# Substitutions in a nanobody against a dinoflagellate protein-tyrosine-phosphatase

The target was a protein-tyrosine-phosphatase from Dinophyceae: MLSWCKRACFEDDGVHYLRVPVRDEQGADLLTHLGDAVDFIDSALAAGGVVLVHCKHGQSRSASVVAAWLMKANGWNPQQSLAHLKHCRPRVSPNCGFLRQLELFYESLS

The starting nanobody, numbered sequentially along its chain: EVQLVESGGGLVQPGGSLRLSCAASGFTILVYEMSWVRQAPGKGLEWVSYIKGPRDTTNYADSVKGRFTISRDNSKNTLYLQMNSLRAEDTASYYCARFNHIYEEYTVWGQGTLVTVSS

In silico complex, binder last:
């Protein structure tokens, strides 16, 4: 199940956790969680914290959350964000349903 | 500033119809779970309907199924509630609200719009 969840932080120093219970499936609703996840990341970083985003394989779910954050933080489009992530982690490969949802999220930022 | 503003309430006869609108600003409704919640005079809050996700997945309270339809126009950033076959028991203040999945609660509310169904 952790393979479906993104965690931002650890417990041992006032760290907050966010769970995003989404399966790595084309039909799964990630979009409804992206706003909350990105806001969680922004709040943690603004407070000087460290954010850890992970899922079982780091290919689809966690990559999609990080890509969404990069789009907001850097003004990048989905292709630029994913290209950056693939450079850092070559196995990055969000499923095609998540790719469509990243496009929708990008459009919501303008 | 994040804001929700409802409109479209009023007086209607039983069996009539109304369409409520909720204009959102400061955020994009497409990427959130959005709900209608109502409060009858002297009563508690009653969830009515939600819409969420990239395919506009909807659900309804049993009391309104088949009579009410939730929808949204993402280009206008506006949530709607089409209410048909209205009954006296639908009389309430209707609120739109945004669900927050971190806290599992509604964290943004409109001011409400009053619907009165009077025979």
């Amino acid at each position: 199940m952790l393979s479906w969840c993104k965690r931002a932080c650890f417990e041992d120093d006032g760290v907050h956790y966010l769970r995003v219970p989404v399966r790595d499936e084309q039909g799964a609703d990630l979009l409804t969680h992206l706003g909350d996840a990105v806001d969680f990341i922004d709040s943690a970083l603004a407070a000087g914290g460290v954010v850890l985003v992970h899922c079982k394989h780091g290919q689809s779910r966690s990559a999609s959350v990080v890509a969404a954050w990069l789009m907001k933080a850097n003004g990048w489009n989905p292709q630029q964000s994913l290209a950056h992530l693939k450079h850092c982690r070559p196995r990055v490969s969000p499923n095609c349903g998540f790719l469509r949802q990243l496009e929708l999220f990008y459009e919501s930022l303008s | 500033e994040v804001q929700l503003v409802e409109s479209g309430g009023g007086l209607v006869q039983p069996g009539g119809s109304l369409r409520l609108s909720c204009a959102a600003s400061g955020f994009t409704i497409l990427v959130y779970e959005m709900s209608w919640v109502r409060q009858a005079p002297g009563k508690g809050l009653e969830w009515v309907s939600y819409i969420k996700g990239p395919r506009d997945t909807t659900n309804y309270a049993d009391s309104v199924k088949g009579r009410f339809t939730i929808s949204r126009d993402n280009s206008k950033n506006t949530l709607y509630l089409q209410m048909n076959s209205l009954r006296a028991e639908d009389t309430a203040s209707y609120y739109c609200a945004r669900f927050n999945h971190i806290y599992e609660e509604y964290t943004v509310w409109g001011q409400g719009t009053l619907v009165t169904v009077s025979s």

Nothing was measured in the lab, and every structure and outcome here was a computed prediction.

## Isoleucine at 31, asparagine at 33

The first variant had isoleucine in place of Val31, which lay against the target's Leu31 and Phe105, and asparagine in place of Glu33, which grazed target Thr32. Incorporating both was predicted to reduce affinity sharply, so the starting nanobody remained the parent sequence. No reliable pose emerged, though the larger isoleucine may have crowded a snug contact.

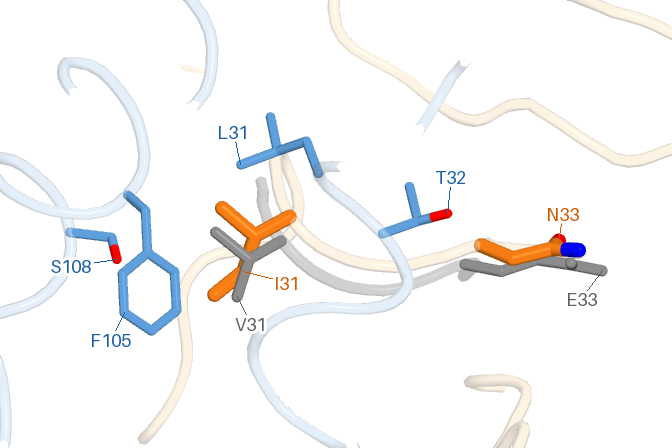
Isoleucine at 31 and asparagine at 33 near target Leu31, Thr32 and Phe105, with old side chains gray, new ones orange and target residues blue. In every panel, a dashed line is a polar contact in that particular model; some don't hold up in repeat predictions, and the text doesn't count them.

## Phenylalanine at 30, serine at 53

Phenylalanine went in place of Leu30, which touched the target's Leu31 and Leu104, and serine in place of Gly53, whose backbone hydrogen-bonded to target Thr32. Against the parent sequence, this variant lost heavily on predicted affinity. It could not be placed with confidence; either site may have lacked room for extra atoms.

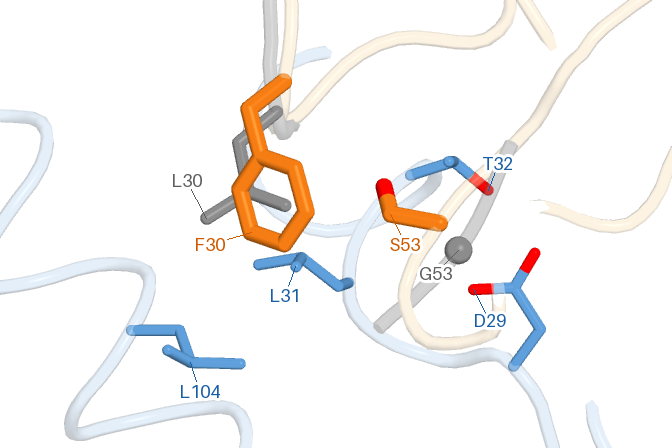
Phenylalanine at 30 and serine at 53, with target Asp29, Leu31, Thr32 and Leu104.

## Arginine at 53, leucine at 101

Arginine in place of Gly53, the backbone partner of target Thr32, came with leucine in place of His101. That histidine rested on the target's Thr32 and His33 and hydrogen-bonded through its backbone to target Asp36. Binding was expected to be far weaker than the parent's. The pose was uncertain, but glycine permits close approaches and backbone angles that arginine might not.

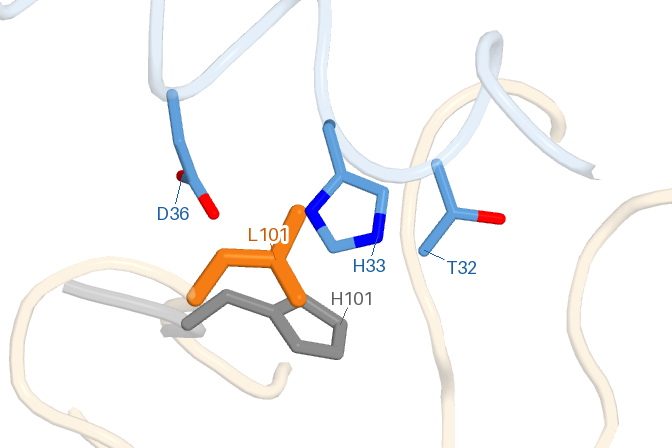
Leucine at 101, overlaid on the earlier pose beside target Thr32, His33 and Asp36.

## Arginine at 54, phenylalanine at 101

This variant put arginine in place of Pro54, which nestled among the target's Asp29, Leu31 and Gln101, and phenylalanine in place of His101, over target Thr32 and His33. The pair was expected to lower affinity greatly. No convincing complex formed, perhaps because proline's rigid ring had been shaping CDR2.

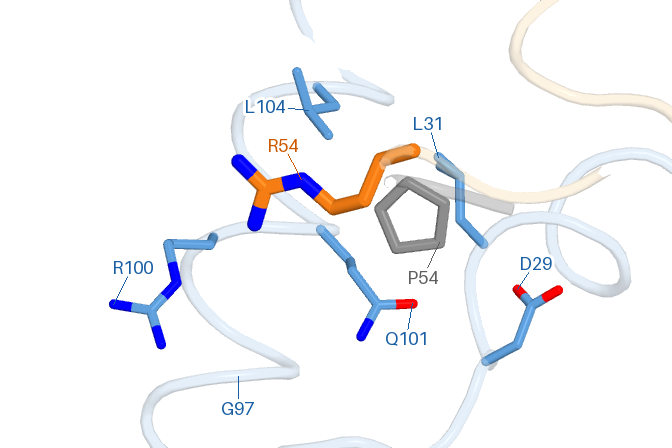
Arginine at 54, overlaid on the earlier pose near target Asp29, Leu31, Arg100 and Gln101.

## Threonine at 54, isoleucine at 99

Threonine in place of Pro54 changed the same contact, while isoleucine in place of Phe99 changed a residue that only brushed target Asp36. In the prediction, this seemed to hurt binding badly. Again there was no dependable pose. With a much smaller replacement faring poorly too, the loss of proline itself became a stronger suspect.

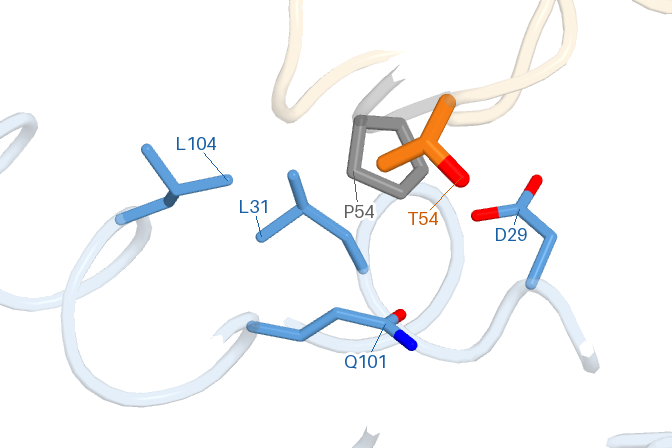
Threonine at 54, with target Asp29, Leu31, Gln101 and Leu104.

## Serine at 30, leucine at 102

Serine went in place of Leu30, neighbor to the target's Leu31 and Leu104, and leucine in place of Ile102, which lay on target Leu18, Asp36 and Phe40. Incorporating them was predicted to reduce affinity. The binding mode was unresolved. Serine probably gave up hydrophobic contact, and leucine's different branching may also have mattered.

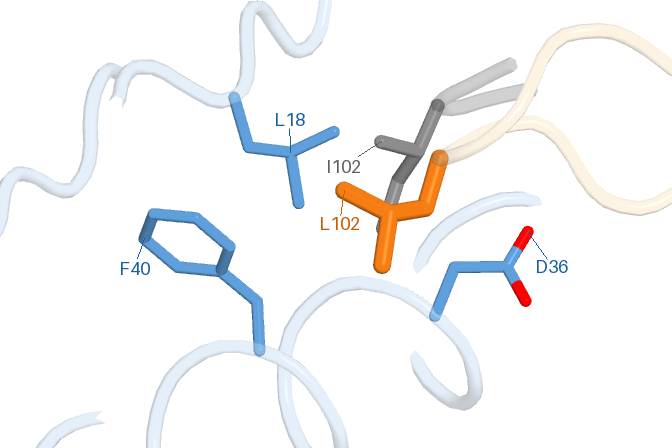
Leucine at 102, with target Leu18, Asp36 and Phe40.

## Asparagine at 33, tryptophan at 102

Asparagine in place of Glu33, at the edge of target Thr32, was now paired with tryptophan in place of Ile102, on the target's Leu18 and Phe40 patch. Against the parent sequence, still the starting nanobody, the variant lost on computed affinity. It had no trustworthy pose. The indole may have been too bulky, although Asn33 had now appeared in two losing variants.

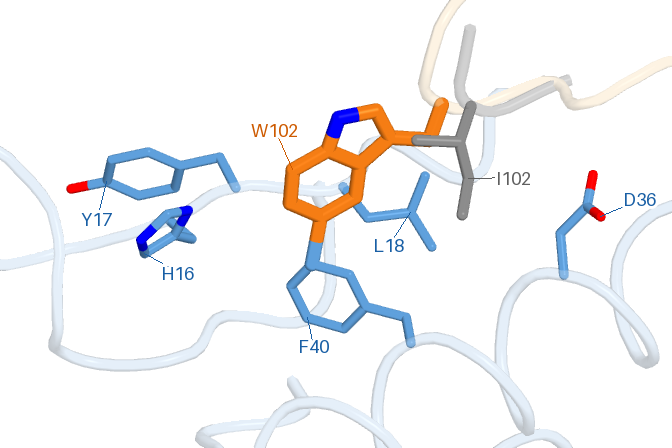
Tryptophan at 102, with target His16, Tyr17, Leu18, Asp36 and Phe40.

## Alanine at 31, serine at 100

Next came alanine in place of Val31, which contacted the target's Leu31 and Phe105, and serine in place of Asn100, which skimmed target Asp36. Binding was expected to be stronger than the parent's, and both substitutions were carried forward.

Ala31 kept the contact with target Phe105 and formed a backbone-to-backbone hydrogen bond with target Gly35. The binder's Thr28 also moved its hydrogen bond from the backbone of target Ser108 to the side chain, while Ser100 remained marginal. The smaller alanine plausibly let CDR1 settle closer to the helix, though the serine's share could not be separated.

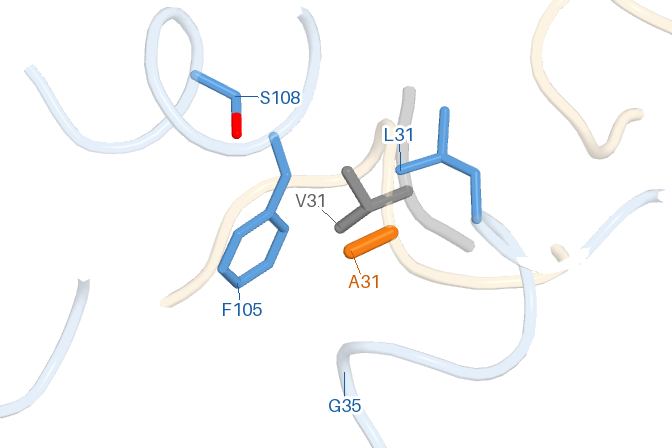
Alanine at 31, with target Leu31, Gly35, Phe105 and Ser108.

## Tyrosine at 55, threonine at 100

Tyrosine went in place of Arg55, which in this parent only just reached target Gly27, and threonine in place of Ser100, at the fringe of target Asp36. These substitutions were expected to lower affinity. Tyr55 merely brushed the target's Gln26 and Gly27, Thr100 stayed peripheral, and the binder's Thr28 lost its hydrogen bond to target Ser108. That distant loss suggested a small shift in how the nanobody sat.

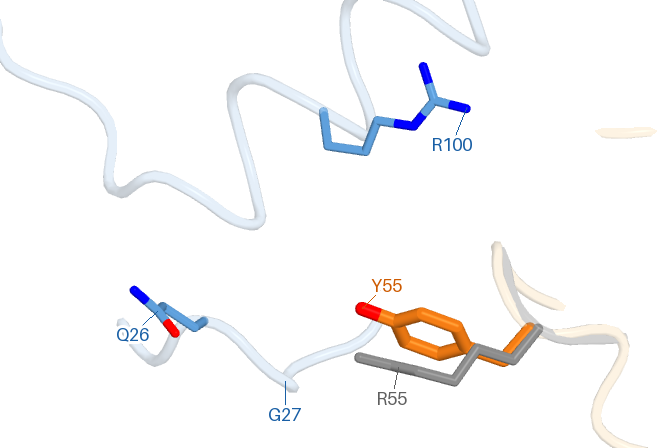
Tyrosine at 55, with target Gln26, Gly27 and Arg100.

## Phenylalanine at 32 and 54

Phenylalanine went in place of both Tyr32 and Pro54. The tyrosine had covered target Gly35 and hydrogen-bonded to target Asp39, and the proline had met the target's Asp29, Leu31 and Gln101. As modelled, the pair seemed very damaging to binding. No pose was credible. The tyrosine's hydroxyl was gone, but removing the proline might alone have explained the result.

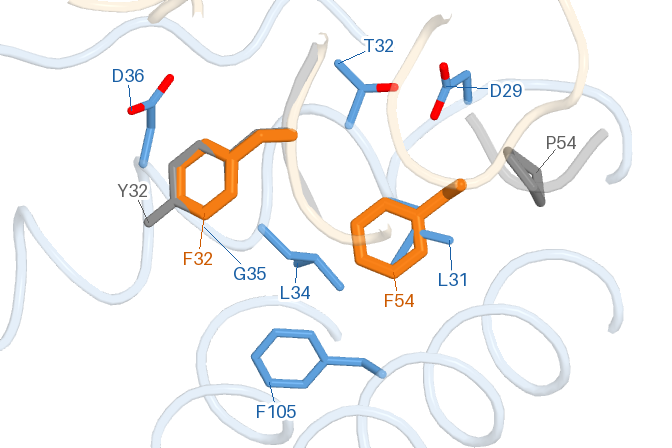
Phenylalanines at 32 and 54, overlaid on the earlier pose near target Asp29, Leu31, Gly35 and Asp36.

## Serine at 54, tyrosine at 100

Serine in place of Pro54, beside target Leu31 and Gln101, accompanied tyrosine in place of Ser100, which scarcely met target Asp36. Incorporating the two was predicted to cut affinity severely. The complex was ill defined, consistent once more with CDR2 needing its proline, although tyrosine's bulk could have contributed.

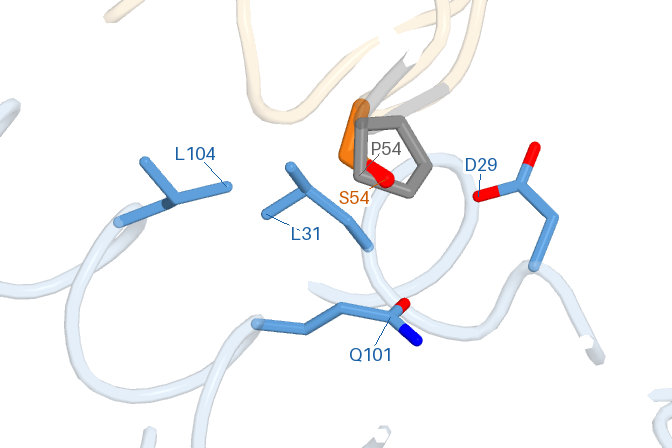
Serine at 54, with target Asp29, Leu31, Gln101 and Leu104.

## Isoleucine at 30, tyrosine at 101

Isoleucine went in place of Leu30, against the target's Leu31 and Leu104, and tyrosine in place of His101, which here leaned on target His33 and made a backbone hydrogen bond to target Asp36. Against the parent sequence, this variant won on predicted affinity and became the new parent.

Ile30 touched the same two leucines. Tyr101 preserved the histidine's interactions and also reached target Thr32. Its longer aromatic side chain may have covered that helical surface more fully, but a better fit of isoleucine could not be excluded.

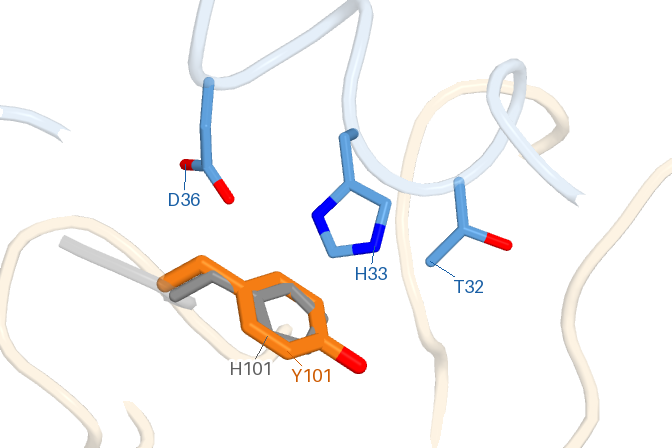
Tyrosine at 101, with target Thr32, His33 and Asp36.

## Isoleucine at 32, tryptophan at 99

This variant had isoleucine in place of Tyr32, which lay over the target's Gly35 and Asp36 and hydrogen-bonded to its Asp39, and tryptophan in place of Phe99, marginal to target Asp36. Binding was expected to be much weaker than the parent's. No pose could be trusted. A branched side chain may sit less well than a flat ring over a helix glycine, or tryptophan may have distorted CDR3.

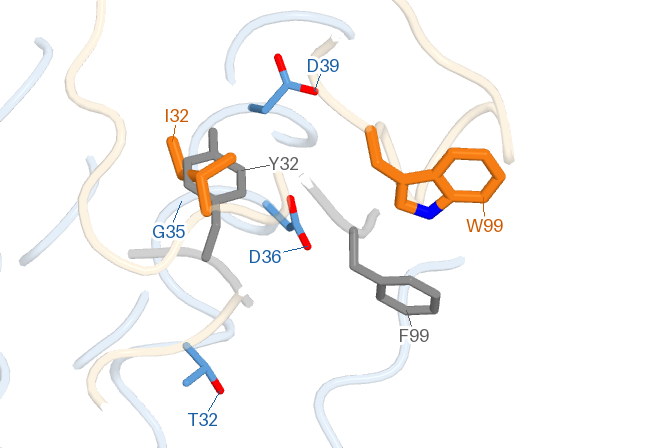
Isoleucine at 32 and tryptophan at 99, with target Thr32, Gly35, Asp36 and Asp39.

## Histidine at 32, leucine at 33

Histidine went in place of Tyr32, with its contacts to target Gly35, Asp36 and Asp39, and leucine in place of Glu33, which grazed target Thr32. Together they were expected to raise affinity, and both joined the parent sequence.

His32 retained only the contact with target Gly35, and Leu33 was as peripheral as the glutamate, so the contacts did not explain the gain. Removing a negative charge near the target's acidic Asp29 and Asp36 was one possible reason. The hydrogen bond to target Asp39 appeared dispensable in this setting.

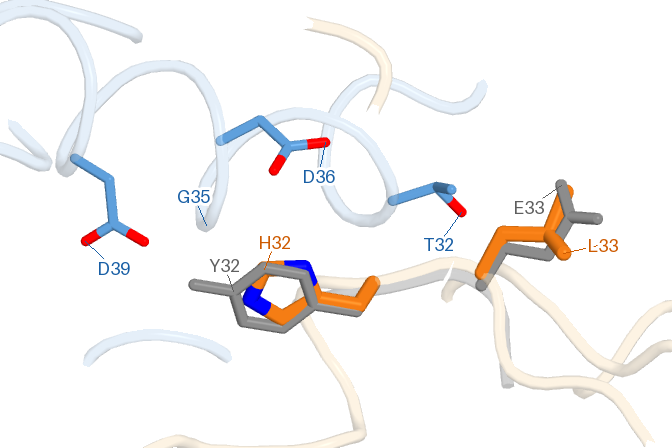
Histidine at 32 and leucine at 33, with target Thr32, Gly35, Asp36 and Asp39.

## Valine at 31, asparagine at 100

Two starting residues returned: valine in place of Ala31, which touched target Phe105 and hydrogen-bonded to the backbone of target Gly35, and asparagine in place of Ser100, still skimming target Asp36. By the prediction, the reversal seemed to hurt binding.

Val31 met the target's Leu31 and Ser108 but lacked the backbone bond. In the binder, Thr28 lost its bond to target Ser108, Ile30 left target Leu31, and His32 lifted off target Gly35, although Gly53 gained a backbone bond to target Asp29. With Asn100 still marginal, the likeliest reading was that valine pushed CDR1 out of its seat.

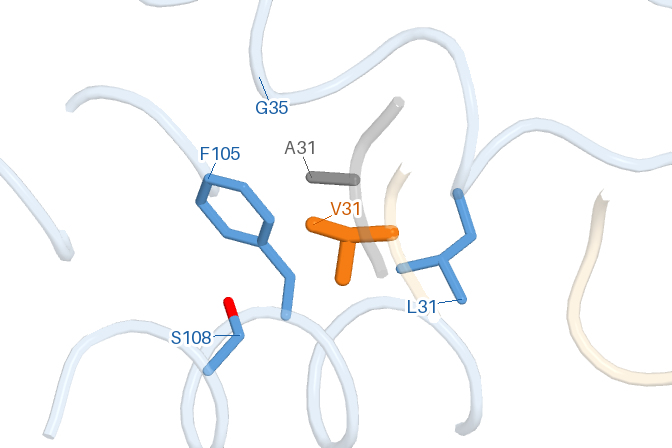
Valine at 31, with target Leu31, Gly35, Phe105 and Ser108.

## Aspartate at 53, serine at 98

Aspartate went in place of Gly53, backbone-bonded to target Thr32, and serine in place of Arg98, which just reached target Asp39. Incorporating these was predicted to reduce affinity drastically, and no clear pose resulted. Besides giving position 53 a side chain, the pair made the binder more negative, probably a poor match for this acidic surface.

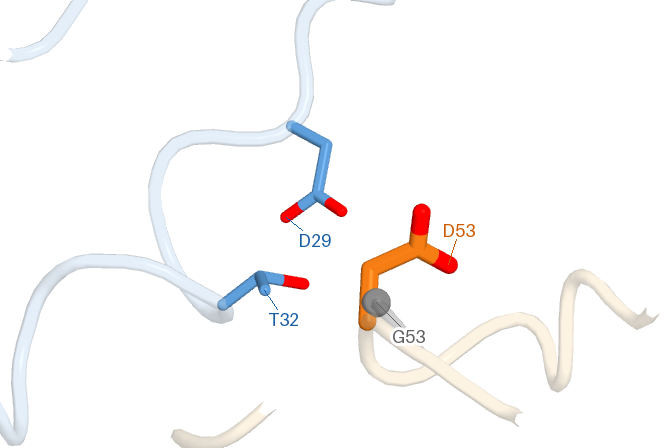
Aspartate at 53, overlaid on the earlier pose beside target Asp29 and Thr32.

## Leucine at 31, histidine at 53

Leucine in place of Ala31 and histidine in place of Gly53 altered residues whose backbones bonded to the target's Gly35 and Thr32, respectively. Against the parent sequence, the variant lost by a wide margin on modelled affinity. Its placement was unreliable. Both sites seemed to depend on close backbone approach, which large side chains could obstruct.

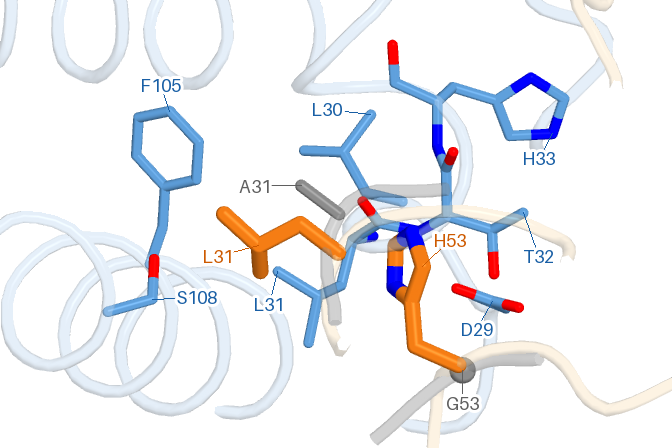
Leucine at 31 and histidine at 53, with target Asp29, Leu31, Thr32, Phe105 and Ser108.

## Tyrosine at 31, glutamine at 55

Tyrosine went in place of Ala31, next to target Gly35 and Phe105, and glutamine in place of Arg55, now hydrogen-bonded to the backbone of target Gly27. Binding was expected to fall far below the parent's. There was no firm pose to inspect, but tyrosine was unlikely to fit where even valine seemed cramped, and the arginine's bond may have been missed too.

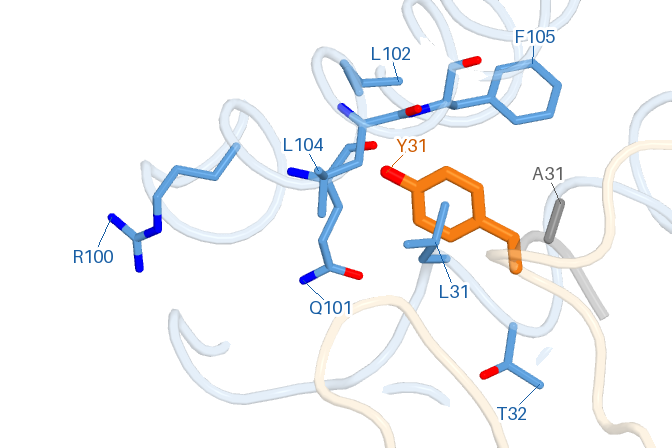
Tyrosine at 31, overlaid on the earlier pose near target Leu31, Gln101, Leu104 and Phe105.

## Glutamate at 33, histidine at 101

Glutamate returned in place of Leu33, at the margin of target Thr32, and histidine in place of Tyr101, which spanned the target's Thr32, His33 and Asp36 and made a backbone bond to that aspartate. The substitutions were expected to lower affinity and were not kept.

Glu33 stayed peripheral, His101 held only target His33, and the binder's Ile102 came away from target Phe40. This suggested that tyrosine had helped seat CDR3, though the restored negative charge could also have played a part.

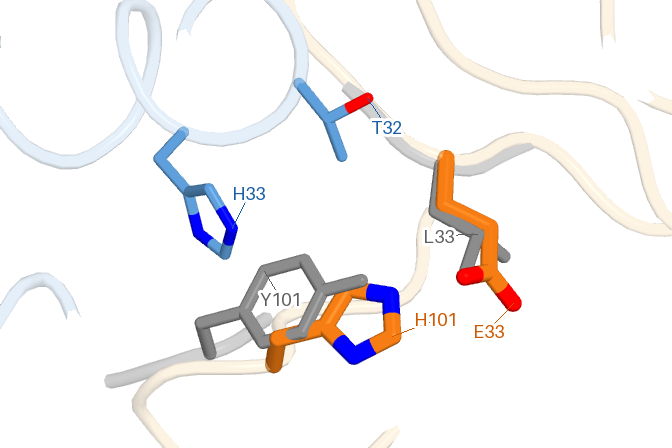
Histidine at 101 and glutamate at 33 near target Thr32 and His33, with the old binder overlaid on the new pose.

## The substitutions carried forward

The best design combined Ile30, Ala31, His32, Leu33, Ser100 and Tyr101. It had a confidently modelled interface and was predicted to bind far better than the starting nanobody.

Its sequence: EVQLVESGGGLVQPGGSLRLSCAASGFTIIAHLMSWVRQAPGKGLEWVSYIKGPRDTTNYADSVKGRFTISRDNSKNTLYLQMNSLRAEDTASYYCARFSYIYEEYTVWGQGTLVTVSS

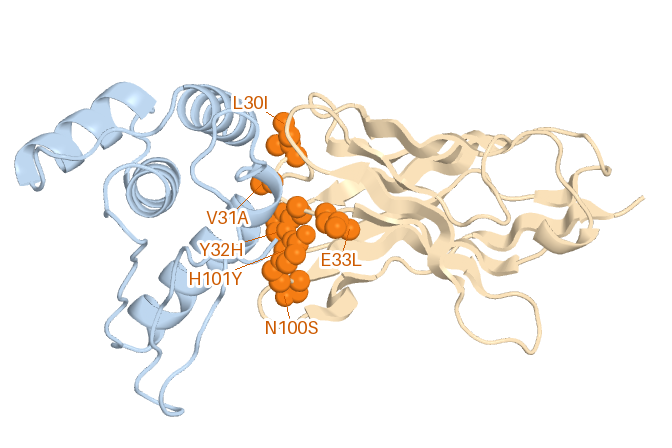
The final complex, with the target pale blue, the binder pale orange and side chains that differ from the start as orange spheres.

## What this target wanted from a binder

The predictions favored loops lying close against the target's helices. In CDR1, that meant Thr28 hydrogen-bonding to target Ser108, an aliphatic residue at 30 on target Leu31 and Leu104, and a small alanine at 31, touching target Phe105 and bonding to the backbone of target Gly35. A flat, polar ring at 32 covered the same glycine.

In CDR2, they favored the original residues: Lys52 and Gly53 at target Thr32, Pro54 among target Asp29, Leu31 and Gln101, and Arg55 reaching the backbone of target Gly27. In CDR3, they favored tyrosine at 101 across target Thr32, His33 and Asp36, with isoleucine at 102 on target Leu18 and Phe40.

Substitutions always came in pairs, and the binder's Thr28 and Lys52 were never varied, so these individual preferences remained inferences. The predictions argued most consistently against replacing Gly53 or Pro54 and against enlarging residue 31, and more tentatively against bringing negative charge toward this aspartate-rich surface.